Reading a nanobody interface with a DUF3168 domain-containing protein

A glycine, the one residue with no side chain, sits in a surface loop of our target, a DUF3168 domain-containing protein. The surrounding site includes helices and other loops, with a mix of nonpolar and charged residues.

The target sequence: MNDQYIFDKAYTLIQQLGIDIYTYKQMNDVDYPFIEMSNTDTDRLITKSGSIQTISLSIDIWGLASERKNITTIKSMIIDILIRNFQVKESEIEDRILTDTSTTDTLLHGVLVVPIYLN

The starting binder, a nanobody: QVQLVESGGGVVQPGRSLRLSCAASGFTSSIRQMGWYRQAPGKQRELVASIIITIDIINYADSVKGRFTISRDNSKNTMYLQMNSLKPEDTAVYYCATSRRAFATNPDYWGQGTQVTVSS

Structure prediction before any mutation:
């Protein structure tokens, strides 16, 4: 298993939610809500008995601040999908919601970083 | 393109029931969210009930919770609104609407509407 396989499987599973997913940072106006899945990181820990590898998926959820319930629901559903389909330690998930007032619309930014264990 | 046809409206006494139907046709495989909206004279159109069909999340306006039930049949191309314990304040034109995106706040397609009148 490699990071491309993990990314592609996660993308396909999350796509079933029916929310627009982009694999690159959005520079143009798009309809809210949407998901960005643009990055993975791979970590290796070498031990006496072998190595432990994780692939961290970075997932961003963007929506209007007036729709907070929808953003939290989407976030929870993504976490549930990943826990059910990959080796994930729930306690290691980075899970934040930030308010963004830098645009005309006030936005919510859901940030997920999900370490996935290989092997 | 999606076409929506509502039916089932009418005039009823307070406390009675009506069932609205919305038949969808055209590019129905694109539908991710369906809903019922209503507009009373002189008021803004408001959400009554919605369903996100890919994940079966249902929302109701507070004014109709416990009285109205949104549902779909096995075909997935027809949506219903069961309206029980109708009140005069439920009088409105009821519209079926759909969206190509889950959690969308603004529907993409609208039906023509069906009148519901609740009067003593």

All structures and effects on binding described here come from computational prediction, not laboratory measurement. Numbering is sequential along each chain and follows no antibody scheme. Each candidate is built on and compared with the parent sequence, meaning the best design so far.

The variant with tyrosine in place of Arg101, in the binder's CDR3 loop, shows greatly reduced predicted binding. The arginine lies against target Asp20 and Asp31, forms a salt bridge with Asp20, and hydrogen bonds to the backbone of Asp31 and Pro33. With tyrosine, no reliable complex emerges. A neutral ring is probably a poor substitute for a flexible cation between acidic residues.

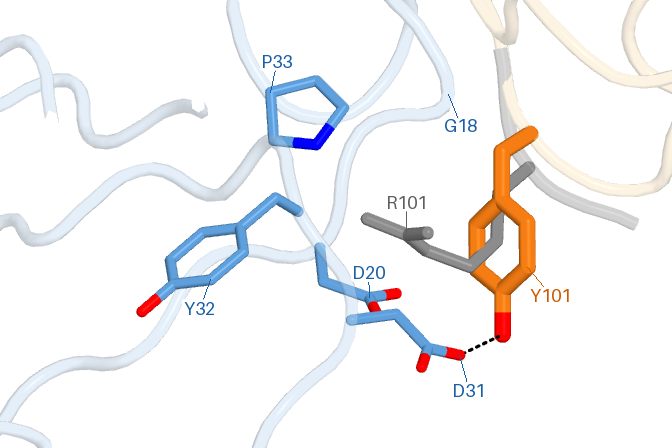
Tyrosine (orange) in place of binder Arg101 (gray), with target residues including Asp20, Asp31 and Pro33 in blue. These views use one predicted model apiece and draw its polar contacts as dashes; a bond that most other predictions lack is treated as absent in the text.

Within CDR1, leucine in place of Arg32 increases the binder's predicted affinity. Arginine only grazes target Gly18, whereas leucine rests against it, and binder Thr105 gains a backbone hydrogen bond with target Tyr32. Glycine leaves its main chain exposed, and a compact nonpolar group may cover that surface better. This candidate becomes the parent sequence.

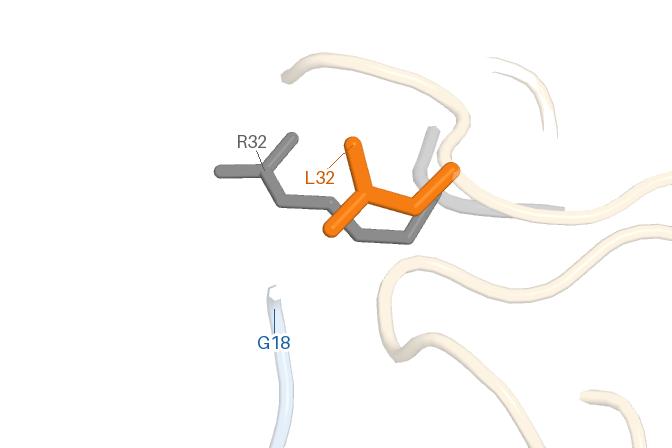
Leucine in place of binder Arg32, with target Gly18.

With aspartate in place of Thr105 in CDR3, modelled binding comes out far weaker than for the parent sequence. Threonine pairs with the backbone of target Tyr32, and both touches and hydrogen bonds to target Glu67. The variant cannot be placed with confidence, plausibly because its carboxylate would repel that glutamate.

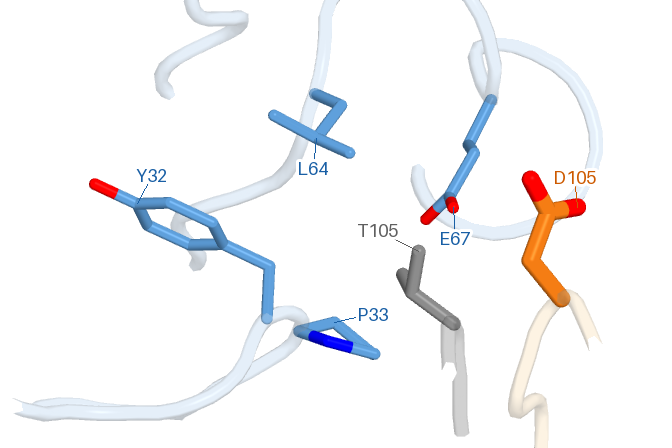
Aspartate in place of binder Thr105, with target Tyr32, Pro33, Leu64 and Glu67.

Given leucine in place of Ile55 in CDR2, we can expect improved binding, and the replacement is carried forward. Both isomers lean on Met77 in a target helix, so the contacts alone do not explain the gain. Branching farther from the backbone may simply fit the methionine better.

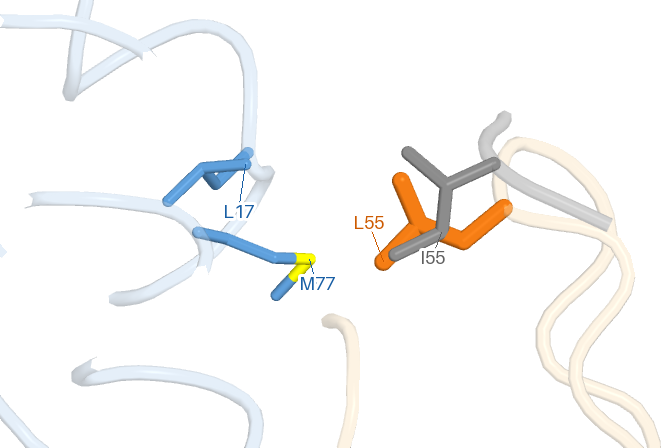
Leucine in place of binder Ile55, with target Leu17 and Met77.

The candidate with histidine in place of Phe103 in CDR3 shows sharply reduced binding in the prediction. Phenylalanine nestles among target Ile19, Pro33, Asn70, Thr73, Ile74 and Met77, while histidine yields no dependable bound arrangement. This pocket is largely nonpolar, and probably offers a smaller, polar ring little in return for shedding its water.

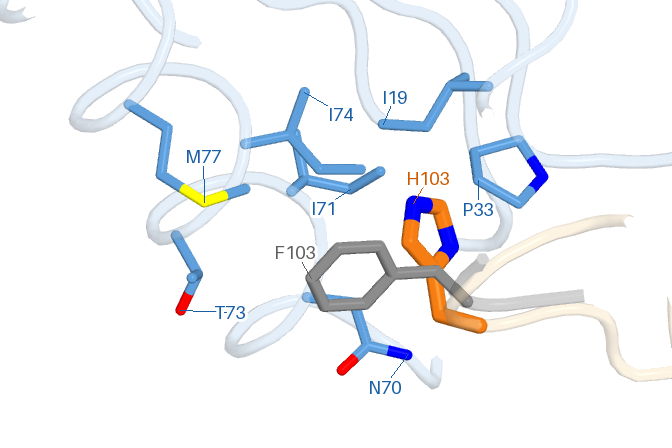
Histidine in place of binder Phe103, laid onto the parent's pose, with target residues including Ile19, Pro33, Ile74 and Met77.

Together, leucine in place of Ile57 in CDR2 and lysine in place of Ala104 in CDR3 decrease the computed affinity. Either residue at 57 only brushes target Thr73. Alanine skims target Tyr32 and Pro33, whereas lysine reaches target Asp31 and forms a salt bridge. Meanwhile binder Arg101 loses the packing and salt bridge it has with Asp31 in the parent and meets target Ile19, and binder Thr105 loses its hydrogen bond to target Glu67. Lysine may be competing with arginine for a partner, but neither replacement is tested alone.

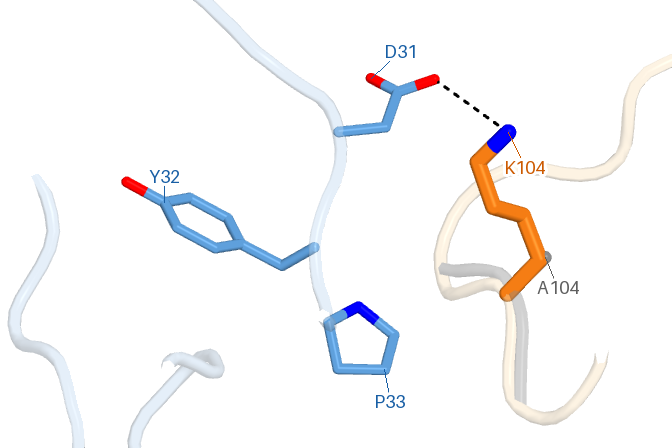
Lysine in place of binder Ala104, with target Asp31, Tyr32 and Pro33.

With tyrosine in place of binder Phe103, predicted binding falls far below that of the parent sequence. The ring still occupies the pocket and keeps its neighbors, apart from target Thr73. That small change in contacts hardly accounts for so large a loss. A likely cost is the added hydroxyl, which needs both room and a hydrogen bonding partner.

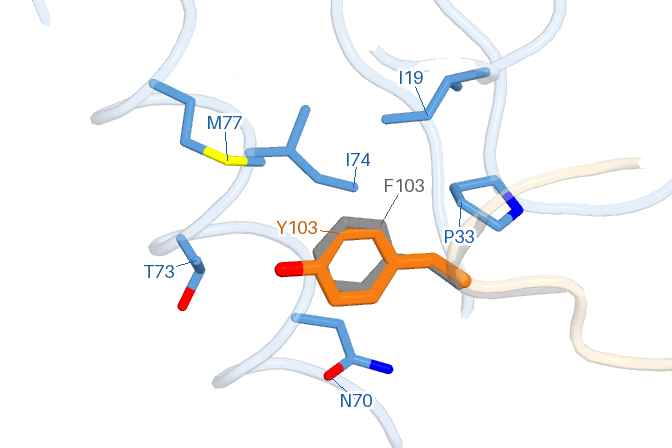
Tyrosine in place of binder Phe103, with target Ile19, Pro33, Asn70, Thr73, Ile74 and Met77.

Given threonine in place of binder Leu55, the model expects diminished binding. Leucine sits against target Met77, but the shorter, more polar threonine scarcely reaches it. Taken with the isoleucine result, this suggests that reach, nonpolar surface and shape all matter here.

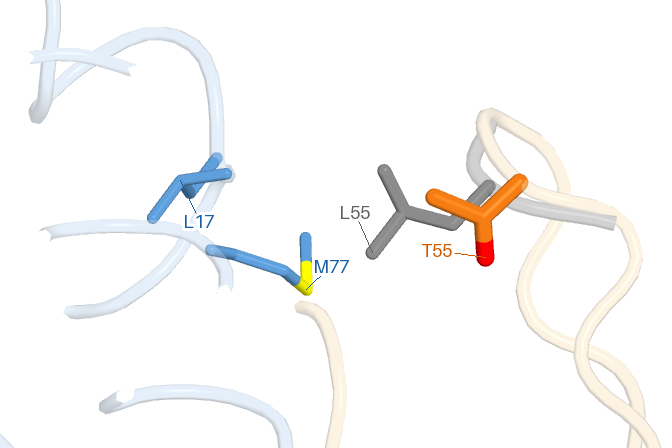
Threonine in place of binder Leu55, with target Leu17 and Met77.

The variant carrying histidine in place of Ala102 in CDR3 shows much poorer computed binding. Alanine lies against target Gly18, and their backbones share a hydrogen bond. Histidine leaves the binder without a convincing position on the target, presumably because main chains this close leave no space for a ring.

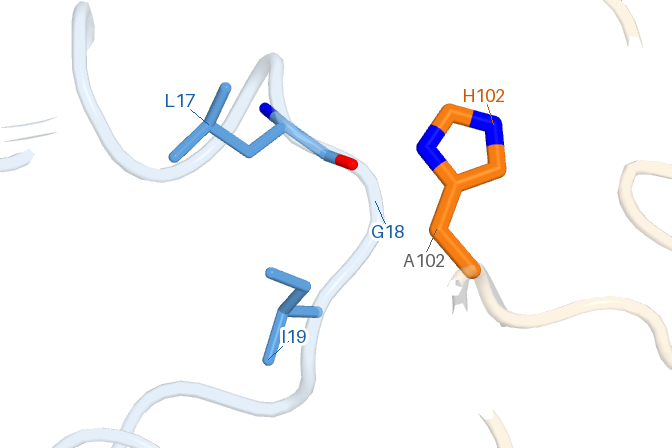
Histidine in place of binder Ala102, with target Leu17, Gly18 and Ile19.

Within the binder, isoleucine in place of Leu32 lowers the predicted affinity. Leucine's contact with target Gly18 disappears, and isoleucine finds no lasting partner. Farther away, binder Thr105 lets go of target Glu67, and Lys65 of the binder framework approaches the like charge of target Lys69. Moving a branch next to the backbone may be enough to shift how the whole binder sits.

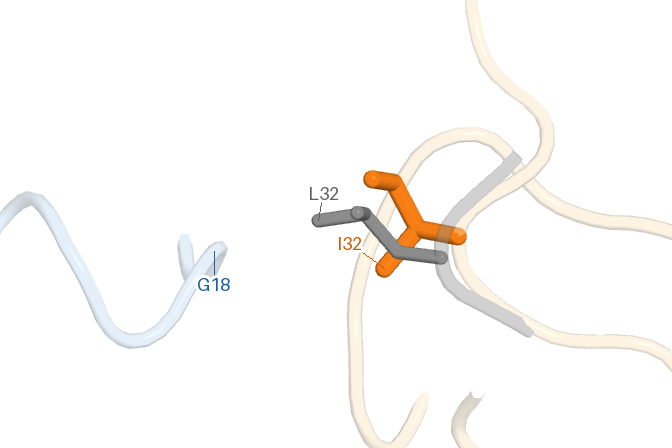
Isoleucine in place of binder Leu32, with target Gly18.

With asparagine in place of Thr54 and glutamine in place of Asn59, both in CDR2, modelled binding comes out stronger, giving a new parent sequence. Thr54 has no consistent contact, whereas Asn54 hydrogen bonds to the backbone of target Gln16 and Leu17. Asn59 only skirts target Lys69 and Asn70, whereas the longer Gln59 hydrogen bonds to Asn70. Binder Leu55 also picks up target Leu17, although binder Lys65 comes near target Lys69. Both new amides look useful, but the gain belongs to the pair.

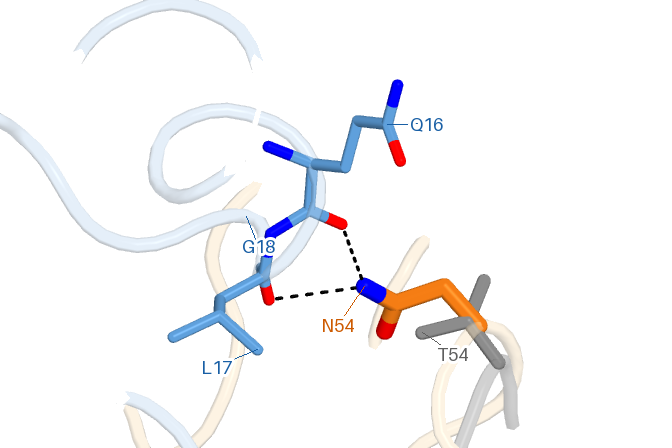
Asparagine in place of binder Thr54, with target Gln16, Leu17 and Gly18.

Given leucine in place of binder Ala102, binding is expected to be severely diminished. The parent holds its backbone hydrogen bond to target Gly18, while the variant gives no trustworthy complex. Since both a polar ring and a nonpolar branch fare badly here, size is the likely problem.

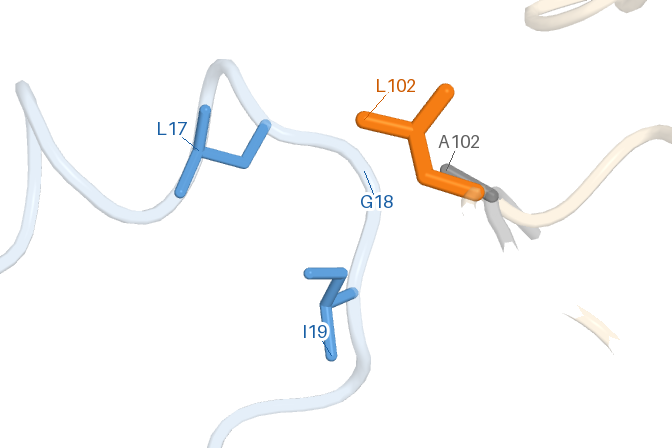
Leucine in place of binder Ala102, with target Leu17, Gly18 and Ile19.

The candidate with histidine in place of binder Thr105 shows essentially unchanged predicted binding. Histidine keeps the backbone pairing with target Tyr32, the packing against target Leu64 and Glu67, and the hydrogen bond to Glu67. It gives up threonine's packing and additional hydrogen bond at Tyr32, while binder Asn106 gains a backbone hydrogen bond to target Asp31. These changes appear to balance, and the parent keeps threonine.

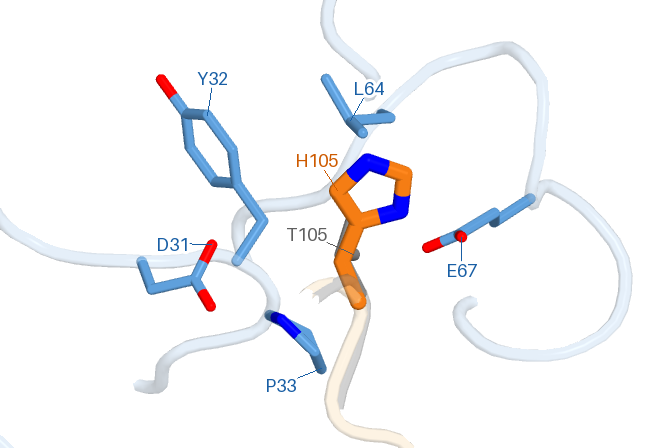
Histidine in place of binder Thr105, with target Asp31, Tyr32, Pro33, Leu64 and Glu67.

In the binder, leucine in place of Asn54 decreases the modelled affinity. The hydrogen bonds to the backbone of target Gln16 and Leu17 vanish, and leucine makes no stable contact instead. The two side chains are similar in shape, so this single replacement suggests that the amide itself contributes.

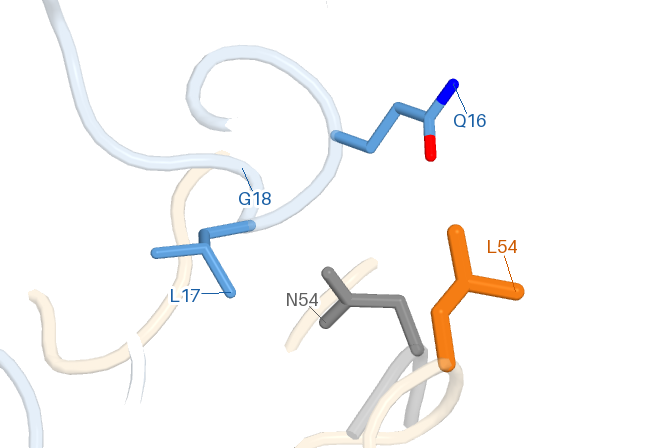
Leucine in place of binder Asn54, with target Gln16, Leu17 and Gly18.

With asparagine in place of Gln59 in CDR2 and threonine in place of Arg100 in CDR3, computed binding comes out weaker than for the parent sequence. The shorter amide loses the hydrogen bond to target Asn70, and threonine loses arginine's faint contact with target Gly18. This fits a need for glutamine's reach, although the two effects cannot be separated.

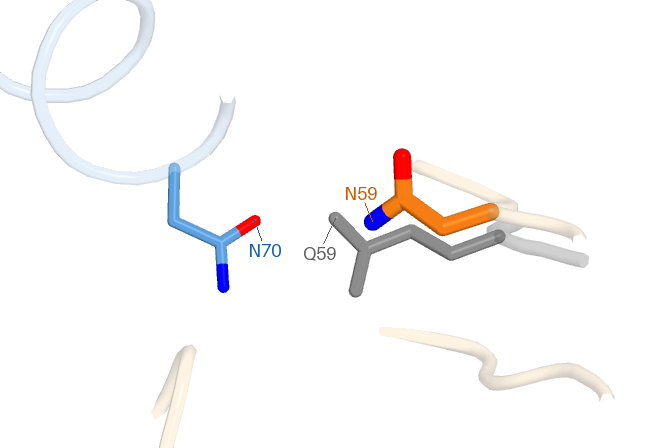
Asparagine in place of binder Gln59, with target Asn70.

Given leucine in place of binder Phe103, the model expects greatly diminished binding. Phenylalanine spans the target pocket from Ile19 and Pro33 to the helix bearing Met77, but with leucine the binder's placement becomes uncertain. Nonpolar character alone seems insufficient. Alongside histidine and tyrosine, this points to a pocket suited to a broad, flat ring without polar atoms.

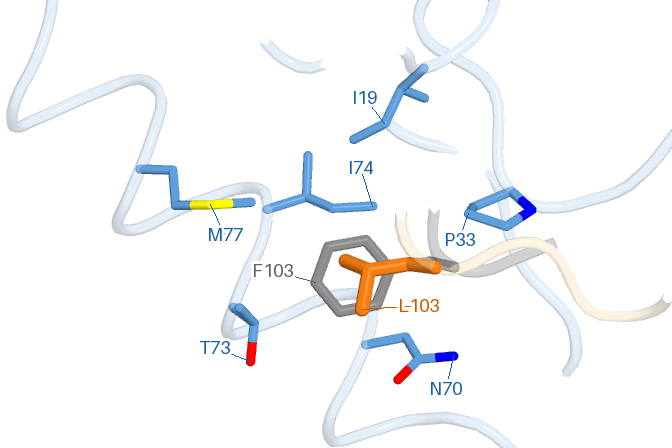
Leucine in place of binder Phe103, with target Ile19, Pro33, Asn70, Thr73, Ile74 and Met77.

The best design overall differs from the start by Leu32, Asn54, Leu55 and Gln59. Its interface is confidently modelled, and it is predicted to bind far better than the starting nanobody.

Its sequence: QVQLVESGGGVVQPGRSLRLSCAASGFTSSILQMGWYRQAPGKQRELVASIIINLDIIQYADSVKGRFTISRDNSKNTMYLQMNSLKPEDTAVYYCATSRRAFATNPDYWGQGTQVTVSS

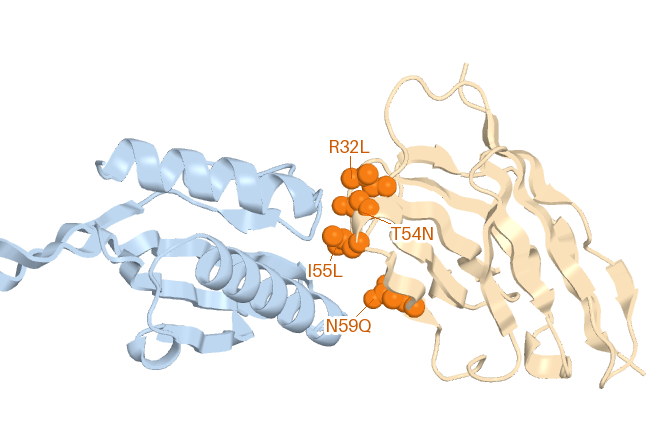
The whole final complex, with the target pale blue, the binder pale orange, and side chains that differ from the start as orange spheres.

Against this target, the predictions favor an interface carried by CDR3. They call for arginine at binder position 101 beside target Asp20 and Asp31, a small alanine at 102 that lets the backbone meet target Gly18, and phenylalanine at 103 in the nonpolar pocket. Position 105 suits a side chain that can hydrogen bond to target Glu67, either threonine or histidine. Support comes from leucine at 32 against target Gly18, leucine at 55 against target Leu17 and Met77, asparagine at 54 for the target backbone, and probably glutamine at 59 for target Asn70.

The predictions most strongly disfavor trading the binder's charge at 101 for tyrosine, adding bulk at 102, making the ring at 103 polar or removing it, and putting an acid at 105. They also count against side chains branched next to the backbone at 32 and 55, a nonpolar residue at 54, and possibly a competing positive charge at 104.